# Mutating a nanobody against a carboxymuconolactone decarboxylase-like protein

The target was a bacterial carboxymuconolactone decarboxylase-like domain-containing protein.

Target sequence: MDDLHEIFTVFKKDFPEIYQGHEALGKKIHEEGGPLPEKVRWLVKLAVSGACRHALALETHIVKARKAGATEAEIKHTLLLIIQTAGFPTFMEAYSTYKRMT

Starting nanobody, numbered sequentially along its chain: EVQLVESGGGVVQPGGSLRLSCAASGFTLREYRLYWYRQAAGIERELIASIYISGRTKYVDSVKGRFTISRDNSENTMYLQMNSLRAEDTGLYYCAALDASPSDFGQYEIYWGQGTLVTVSS

In silico complex, binder last:
Amino acid sequence: MDDLHEIFTVFKKDFPEIYQGHEALGKKIHEEGGPLPEKVRWLVKLAVSGACRHALALETHIVKARKAGATEAEIKHTLLLIIQTAGFPTFMEAYSTYKRMT
Amino acid sequence: EVQLVESGGGVVQPGGSLRLSCAASGFTLREYRLYWYRQAAGIERELIASIYISGRTKYVDSVKGRFTISRDNSENTMYLQMNSLRAEDTGLYYCAALDASPSDFGQYEIYWGQGTLVTVSS
Repeated sequence: MDDLHEIFTVFKKDFPEIYQGHEALGKKIHEEGGPLPEKVRWLVKLAVSGACRHALALETHIVKARKAGATEAEIKHTLLLIIQTAGFPTFMEAYSTYKRMT
Repeated sequence: EVQLVESGGGVVQPGGSLRLSCAASGFTLREYRLYWYRQAAGIERELIASIYISGRTKYVDSVKGRFTISRDNSENTMYLQMNSLRAEDTGLYYCAALDASPSDFGQYEIYWGQGTLVTVSS
């Protein structure tokens, strides 16, 4: 996958109104979508990005989870939950990414 | 407050070298995706190099083998070593930091430096 920052820039340039709508949707989901506290939202998102094998998104989501107060034990437990749903090799890729950030 | 400040730009002859610095304050560099961009006169800003949170690096083809991105976490500073400079490398060089992925629209910040000028001329 190409550089994630470049994708934001190209998408904004080529589809400015859709970019604006997509940003607004993201804000609404996080701010109005339900009662989950910020820490829980970022733990859920890191489990999803890990299970989908989006390594660069996973890196960001781990940082955001930490900033939202997640402990290392909570992050590791979240990654373990990937195993039975998405498979052990997928978990190991996610865990390898986590270890590179420790 | 988050701040990125570039330095190290200047005038250099073709074939020469420069090292750019990007000093960060208000955040920890290794927790962010970091980028170098350049902008030649009359042209849009282009991404040239990146270093990811995990330490992996990427380069566009036009600078691959000549430029090296690195970071020094103890100094909270990112660098761009530019070798074998060409006239085409002339421009304003910006650093940037991003705390997001494509799945985080609406939940991210992008920080930019002010730019440092590199002029490659004989």

All structures and outcomes described here were predicted by computation, and binding was never measured.

## Mutant 1: E31R + Y52L

In the starting nanobody, the first parent, E31 of CDR1 rested against target V63, and Y52 of CDR2 against target L56. E31R reversed a charge, while Y52L replaced an aromatic ring with a smaller aliphatic group.

The mutant came out far behind in the prediction and was dropped. It could not be placed reliably on the target, so its contacts offered no explanation. Repulsion between the arginine and nearby target K67 may have contributed, as may the loss of the ring.

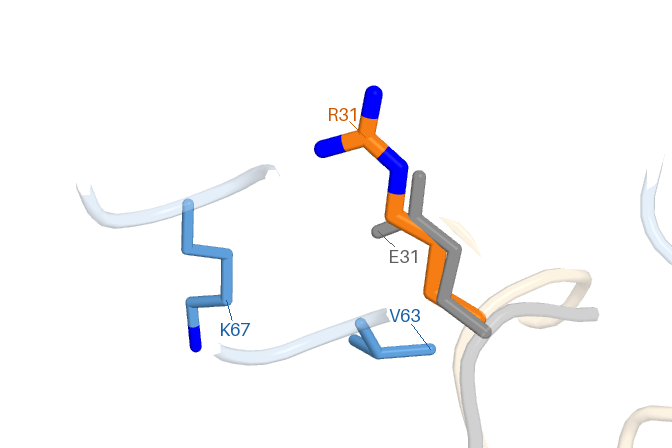
E31R near target V63 and K67, with the old side chain in gray, the new one in orange and target residues in blue. Dashes in these pictures mark polar contacts in a single prediction; the text follows the consensus of the predictions, so the two can differ.

## Mutant 2: E31D + Y52N

E31D shortened the acid beside target V63 but preserved its charge. Y52N put a small polar amide where the tyrosine had met target L56.

This pair underperformed in silico, and the parent stayed. The binding geometry was again uncertain. Asparagine would be a poor partner for leucine, but the effects of the two mutations could not be separated.

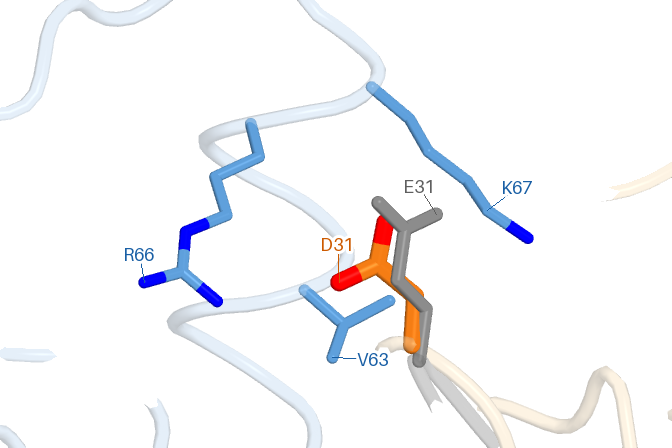
E31D beside target V63, R66 and K67.

## Mutant 3: S54H + D104Q

Binder S54 formed a hydrogen bond with target E59. In CDR3, D104 lay against target W42, made a salt bridge with target K45 and hydrogen-bonded to target H61. S54H added bulk, and D104Q removed a negative charge.

The prediction put the mutant far behind the parent, and neither mutation was kept. No dependable model of the complex emerged. Glutamine could not have sustained the salt bridge, and histidine may have crowded target E59; either could have caused the decline.

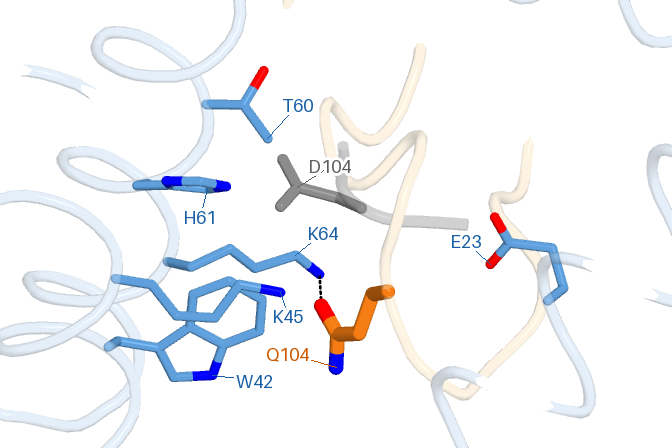
D104Q among target residues including W42, K45, H61 and K64.

## Mutant 4: S54A + G106W

S54A removed the hydroxyl from the serine that bonded to target E59. G106W placed a large indole in CDR3, where glycine had only grazed target E23 and K27.

In silico, this mutant outperformed the parent by a wide margin and replaced it. W106 spread across target E23, G26, K27 and H30, while A54 touched target E59 and hydrogen-bonded to it through the binder backbone. Binder Y37 and Y52 gained hydrogen bonds to target E6 and D3, respectively, and binder Y32 lost its bond to target K67. A glycine such as target G26 leaves a hollow on a helix, and covering it with a flat ring plausibly helped, although neither mutation was tested alone.

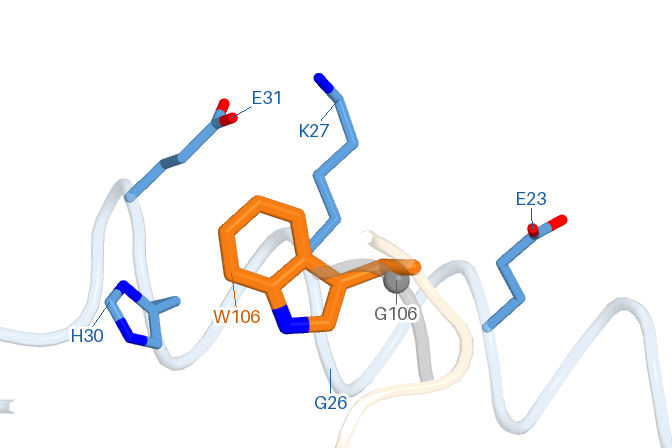
G106W with target E23, G26, K27, H30 and E31.

## Mutant 5: D99E + A100S

D99E lengthened a CDR3 acid that formed a salt bridge with target K64. A100S added a hydroxyl to its neighbor, whose backbone hydrogen-bonded to target T60.

The mutant finished about level with the parent in the prediction and was not adopted. E99 retained the salt bridge, whereas S100 only skimmed target T60 and K64. The flexible lysine probably accommodated either length of acid.

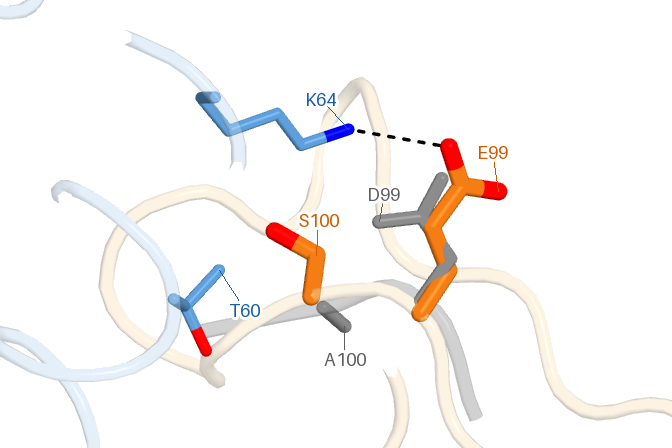
D99E and A100S next to target T60 and K64.

## Mutant 6: S101D

Binder S101 sat against target A57 and T60. S101D exchanged its hydroxyl for a carboxylate.

This single mutation came out ahead in the prediction and was carried forward. D101 touched the same residues as serine, so its direct contacts did not explain the gain. Elsewhere, hydrogen bonds appeared from binder R33 to the backbone of target L56 and between the binder D99 backbone and target K64. Binder D104 also settled against target H61. The aspartate may have adjusted the seating of CDR3, or complemented the positive charge of target K45 and K64.

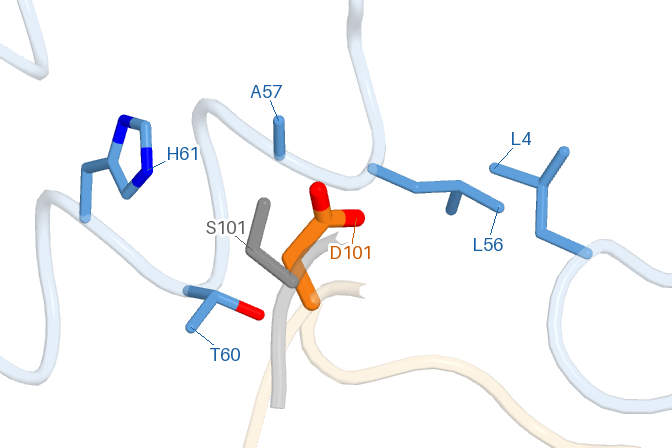
S101D amid target L4, L56, A57, T60 and H61.

## Mutant 7: D99Q + F105T

D99Q neutralized the residue that held target K64 through a salt bridge and a backbone hydrogen bond. F105T shrank the side chain lying among target F8, Y19, H22 and E23.

Performance in silico was essentially unchanged, so the parent remained. Q99 hydrogen-bonded to target T60 instead. T105 kept the neighbors of the phenylalanine and added a hydrogen bond to the backbone of target E23. Neither the salt bridge nor the ring seemed indispensable, though a gain from one mutation could have masked a loss from the other.

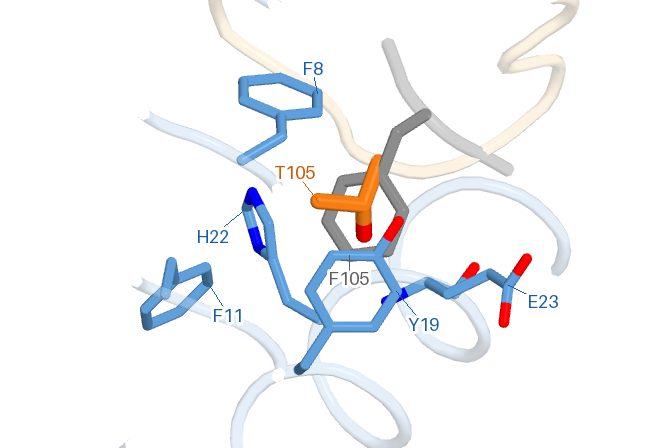
F105T facing target F8, F11, Y19, H22 and E23.

## Mutant 8: D101F

The parent's D101 contacted target A57 and T60. D101F replaced this short acid with a bulky hydrophobic ring.

The mutant underperformed the parent in silico and was set aside. F101 reached target L4 and L56 as well as A57 and T60, but binder R33 lost its hold on target L56 and T60. The ring may have displaced the arginine, and its wider contact apparently did not repay the lost charge and hydrogen bonds.

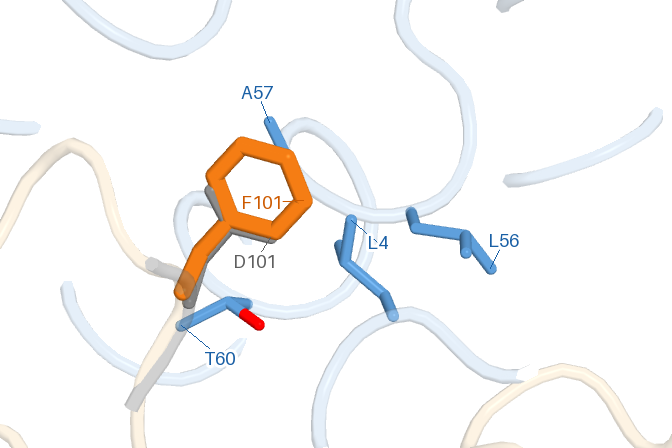
D101F with target L4, L56, A57 and T60.

## Mutant 9: W106Y

In the parent, W106 covered target G26, K27 and H30. W106Y substituted a smaller aromatic group bearing a hydroxyl.

Tyrosine came out behind in the prediction, so tryptophan stayed. Y106 touched target K27, H30, E31 and W42 and hydrogen-bonded to target E31, but it no longer covered target G26. This suggested that fitting a broad ring over the glycine mattered more than adding a polar bond, for which water would compete.

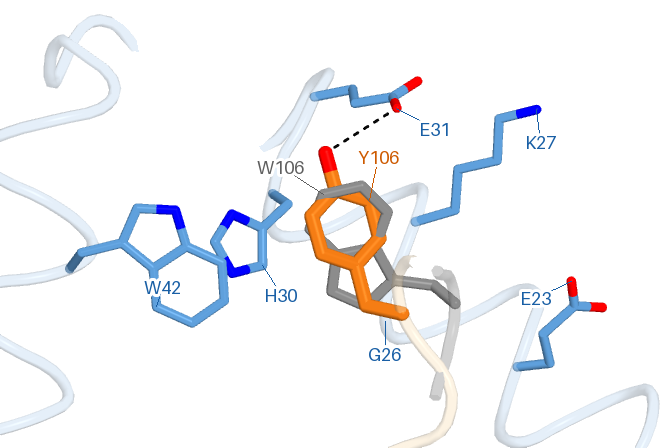
W106Y alongside target E23, G26, K27, H30, E31 and W42.

## Mutant 10: R33S + D101N

Binder R33 leaned on target L56 and hydrogen-bonded both to that residue's backbone and to target T60. R33S cut this side chain short, while D101N turned the acid beside target A57 and T60 into a neutral amide.

The combination underperformed heavily in silico and was discarded. S33 made no lasting contact with the target. N101 still touched target A57 and now bonded to the backbone of target L56. The space vacated by arginine and the missing negative charge were both plausible causes.

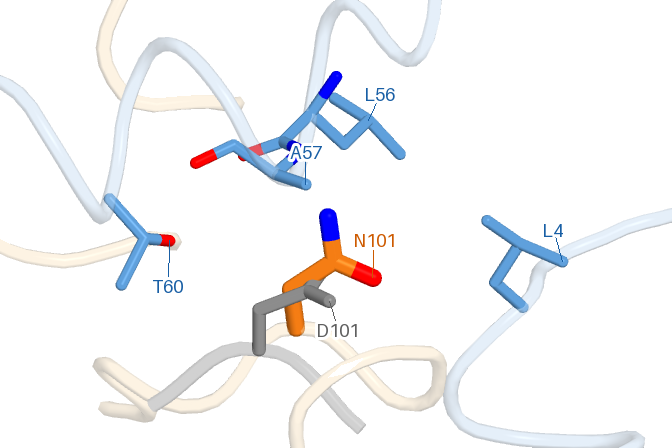
D101N near target L4, L56, A57 and T60.

## Mutant 11: E31D + D101S

E31D shortened a binder residue that now formed a salt bridge with target K67 as well as touching target V63. D101S restored the original serine where aspartate met target A57 and T60.

In the prediction the mutant fell behind, leaving the parent in place. D31 touched target V63 and K67 without the salt bridge. S101 kept the aspartate's neighbors, but the bonds from binder R33 to target T60 and from the binder D99 backbone to target K64 disappeared. Undoing the gain of mutant 6 may have been enough to explain the result.

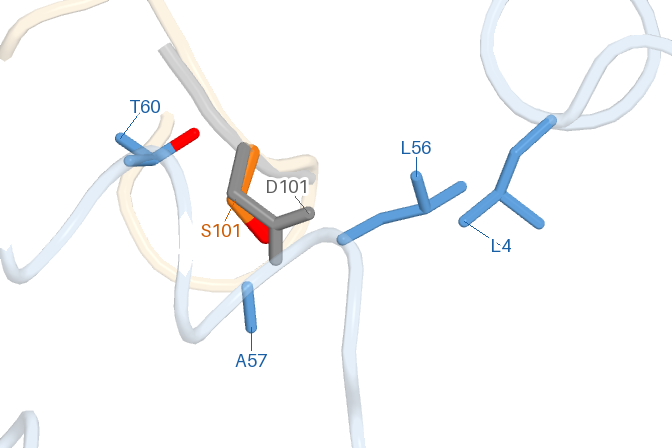
D101S beside target L4, L56, A57 and T60.

## Mutant 12: R33F + F105I

R33F replaced the arginine bonded to target L56 and T60 with a nonpolar ring. F105I put a branched aliphatic side chain where phenylalanine had met target F8, Y19, H22 and E23.

Together the mutations outperformed the parent in silico, and this mutant became the new parent. F33 lay against target L4 and L56, and I105 retained the partners of the old ring. Binder S50 and Y52 added contacts with target D3, and binder L98 reached target L4. Binder D101 left target A57 and engaged target K45 and H61. Phenylalanine probably suited the target's leucines, although its share of the gain could not be separated from that of isoleucine.

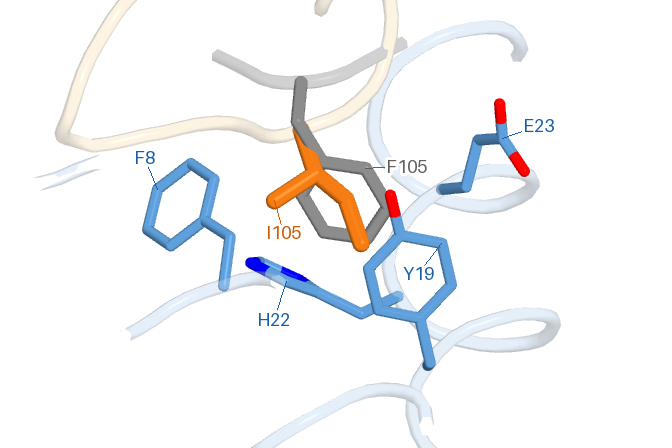
F105I among target F8, Y19, H22 and E23.

## Mutant 13: Y35D + I105L

Binder Y35 rested against target D3 and hydrogen-bonded to it. Y35D introduced a short acid there, and I105L moved the branch point of the side chain facing target F8, Y19, H22 and E23.

This mutant came out behind in the prediction and was not kept. L105 preserved those contacts and also reached target F11. D35 had no persistent partner, and the framework residues Y37 and L47 lost contact with target E6. Placing an acid near target D3 seemed the likelier fault, but it was not tested separately.

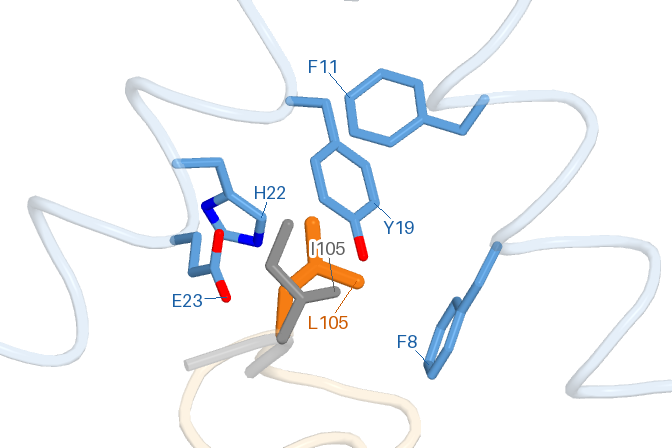
I105L with target F8, F11, Y19, H22 and E23.

## Mutant 14: E31D

Here E31D stood alone, shortening the binder glutamate that touched target V63 and paired with target K67.

Mutant and parent were roughly tied in silico, and glutamate was retained. D31 contacted both target residues and kept the salt bridge, so either acid appeared to serve. That pointed toward Y52N as the costly mutation in mutant 2, although the parent had since changed.

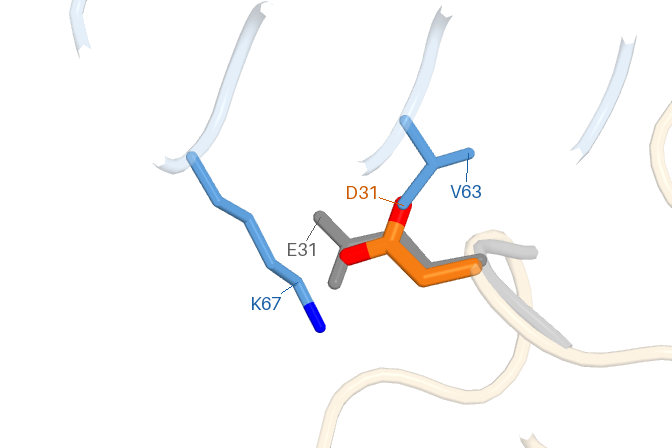
E31D next to target V63 and K67.

## Mutant 15: D101S + I105G

D101S removed the carboxylate that formed a salt bridge with target K45, at a residue also hydrogen-bonded to target H61. I105G deleted the side chain lying among target F8, Y19, H22 and E23.

The pair underperformed in silico, and the parent was kept. S101 touched only target A57, while G105 merely brushed target H22 and E23. The lost charge pair, reduced hydrophobic contact and a more flexible loop could each have played a part.

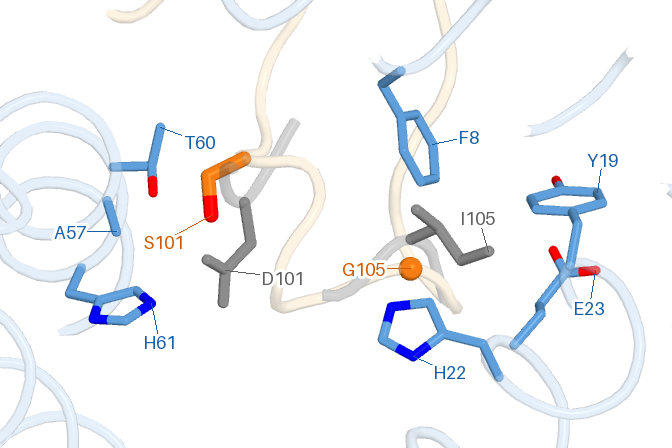
D101S and I105G with target F8, Y19, H22, E23, A57, T60 and H61.

## Mutant 16: D101S

D101S by itself replaced the aspartate that engaged target K45 and H61, leaving binder I105 intact.

The prediction placed serine behind aspartate, and the mutation was rejected. S101 touched target L56 and bonded through its backbone to target T60, but no longer reached target K45 or H61. Binder Y35 and S50 also lost their hydrogen bonds to target D3. The aspartate therefore seemed to help position the wider interface. Because D101S was harmful alone, mutant 15 did not establish a separate cost for I105G.

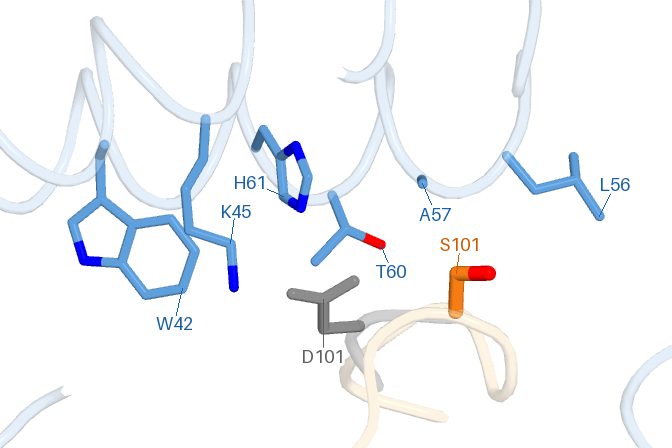
D101S amid target W42, K45, L56, A57, T60 and H61.

## The final design and what the target favors

The best design overall was mutant 12, which carried R33F + S54A + S101D + F105I + G106W and came out far ahead of the starting nanobody in the prediction. Its interface was modelled with confidence.

Final sequence: EVQLVESGGGVVQPGGSLRLSCAASGFTLREYFLYWYRQAAGIERELIASIYIAGRTKYVDSVKGRFTISRDNSENTMYLQMNSLRAEDTGLYYCAALDADPSDIWQYEIYWGQGTLVTVSS

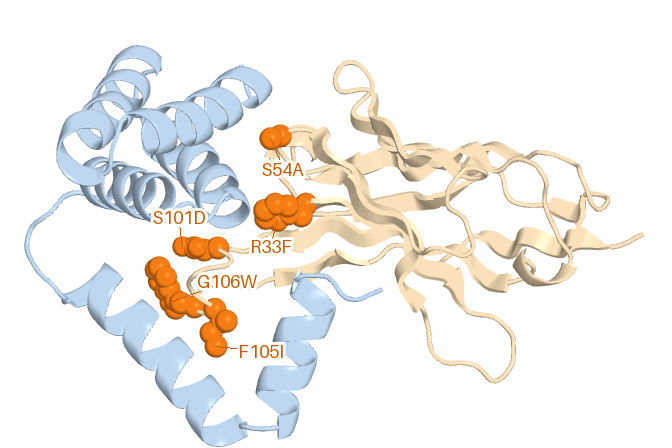
The final complex, with the target in pale blue, the binder in pale orange and side chains that differ from the start as orange spheres.

The predictions favored a CDR3 that combined negative charge with broad nonpolar contact. The clearest preferences, each supported by single mutations, were aspartate over serine or phenylalanine at binder position 101, near target K45 and H61, and tryptophan over tyrosine at 106, above target G26. Binder D104 also paired with target K45. Position 105 accommodated isoleucine, phenylalanine or threonine beside target F8 and Y19, and position 99 appeared tolerant of glutamate or glutamine.

Outside CDR3, the evidence came mostly from paired mutations and was less certain. The favored binder presented phenylalanine at 33 to target L4 and L56, tyrosines at 35 and 52 to target D3, a small residue at 54 to target E59, and either acid at 31 to target K67.

The predictions disfavored designs that lost the acid at binder position 101 or 104, shrank the large side chains at 33, 35 or 52, or carried arginine at 31 or histidine at 54. Reaching additional target residues brought no predicted advantage when it came at the expense of binder D101 or of the ring covering target G26.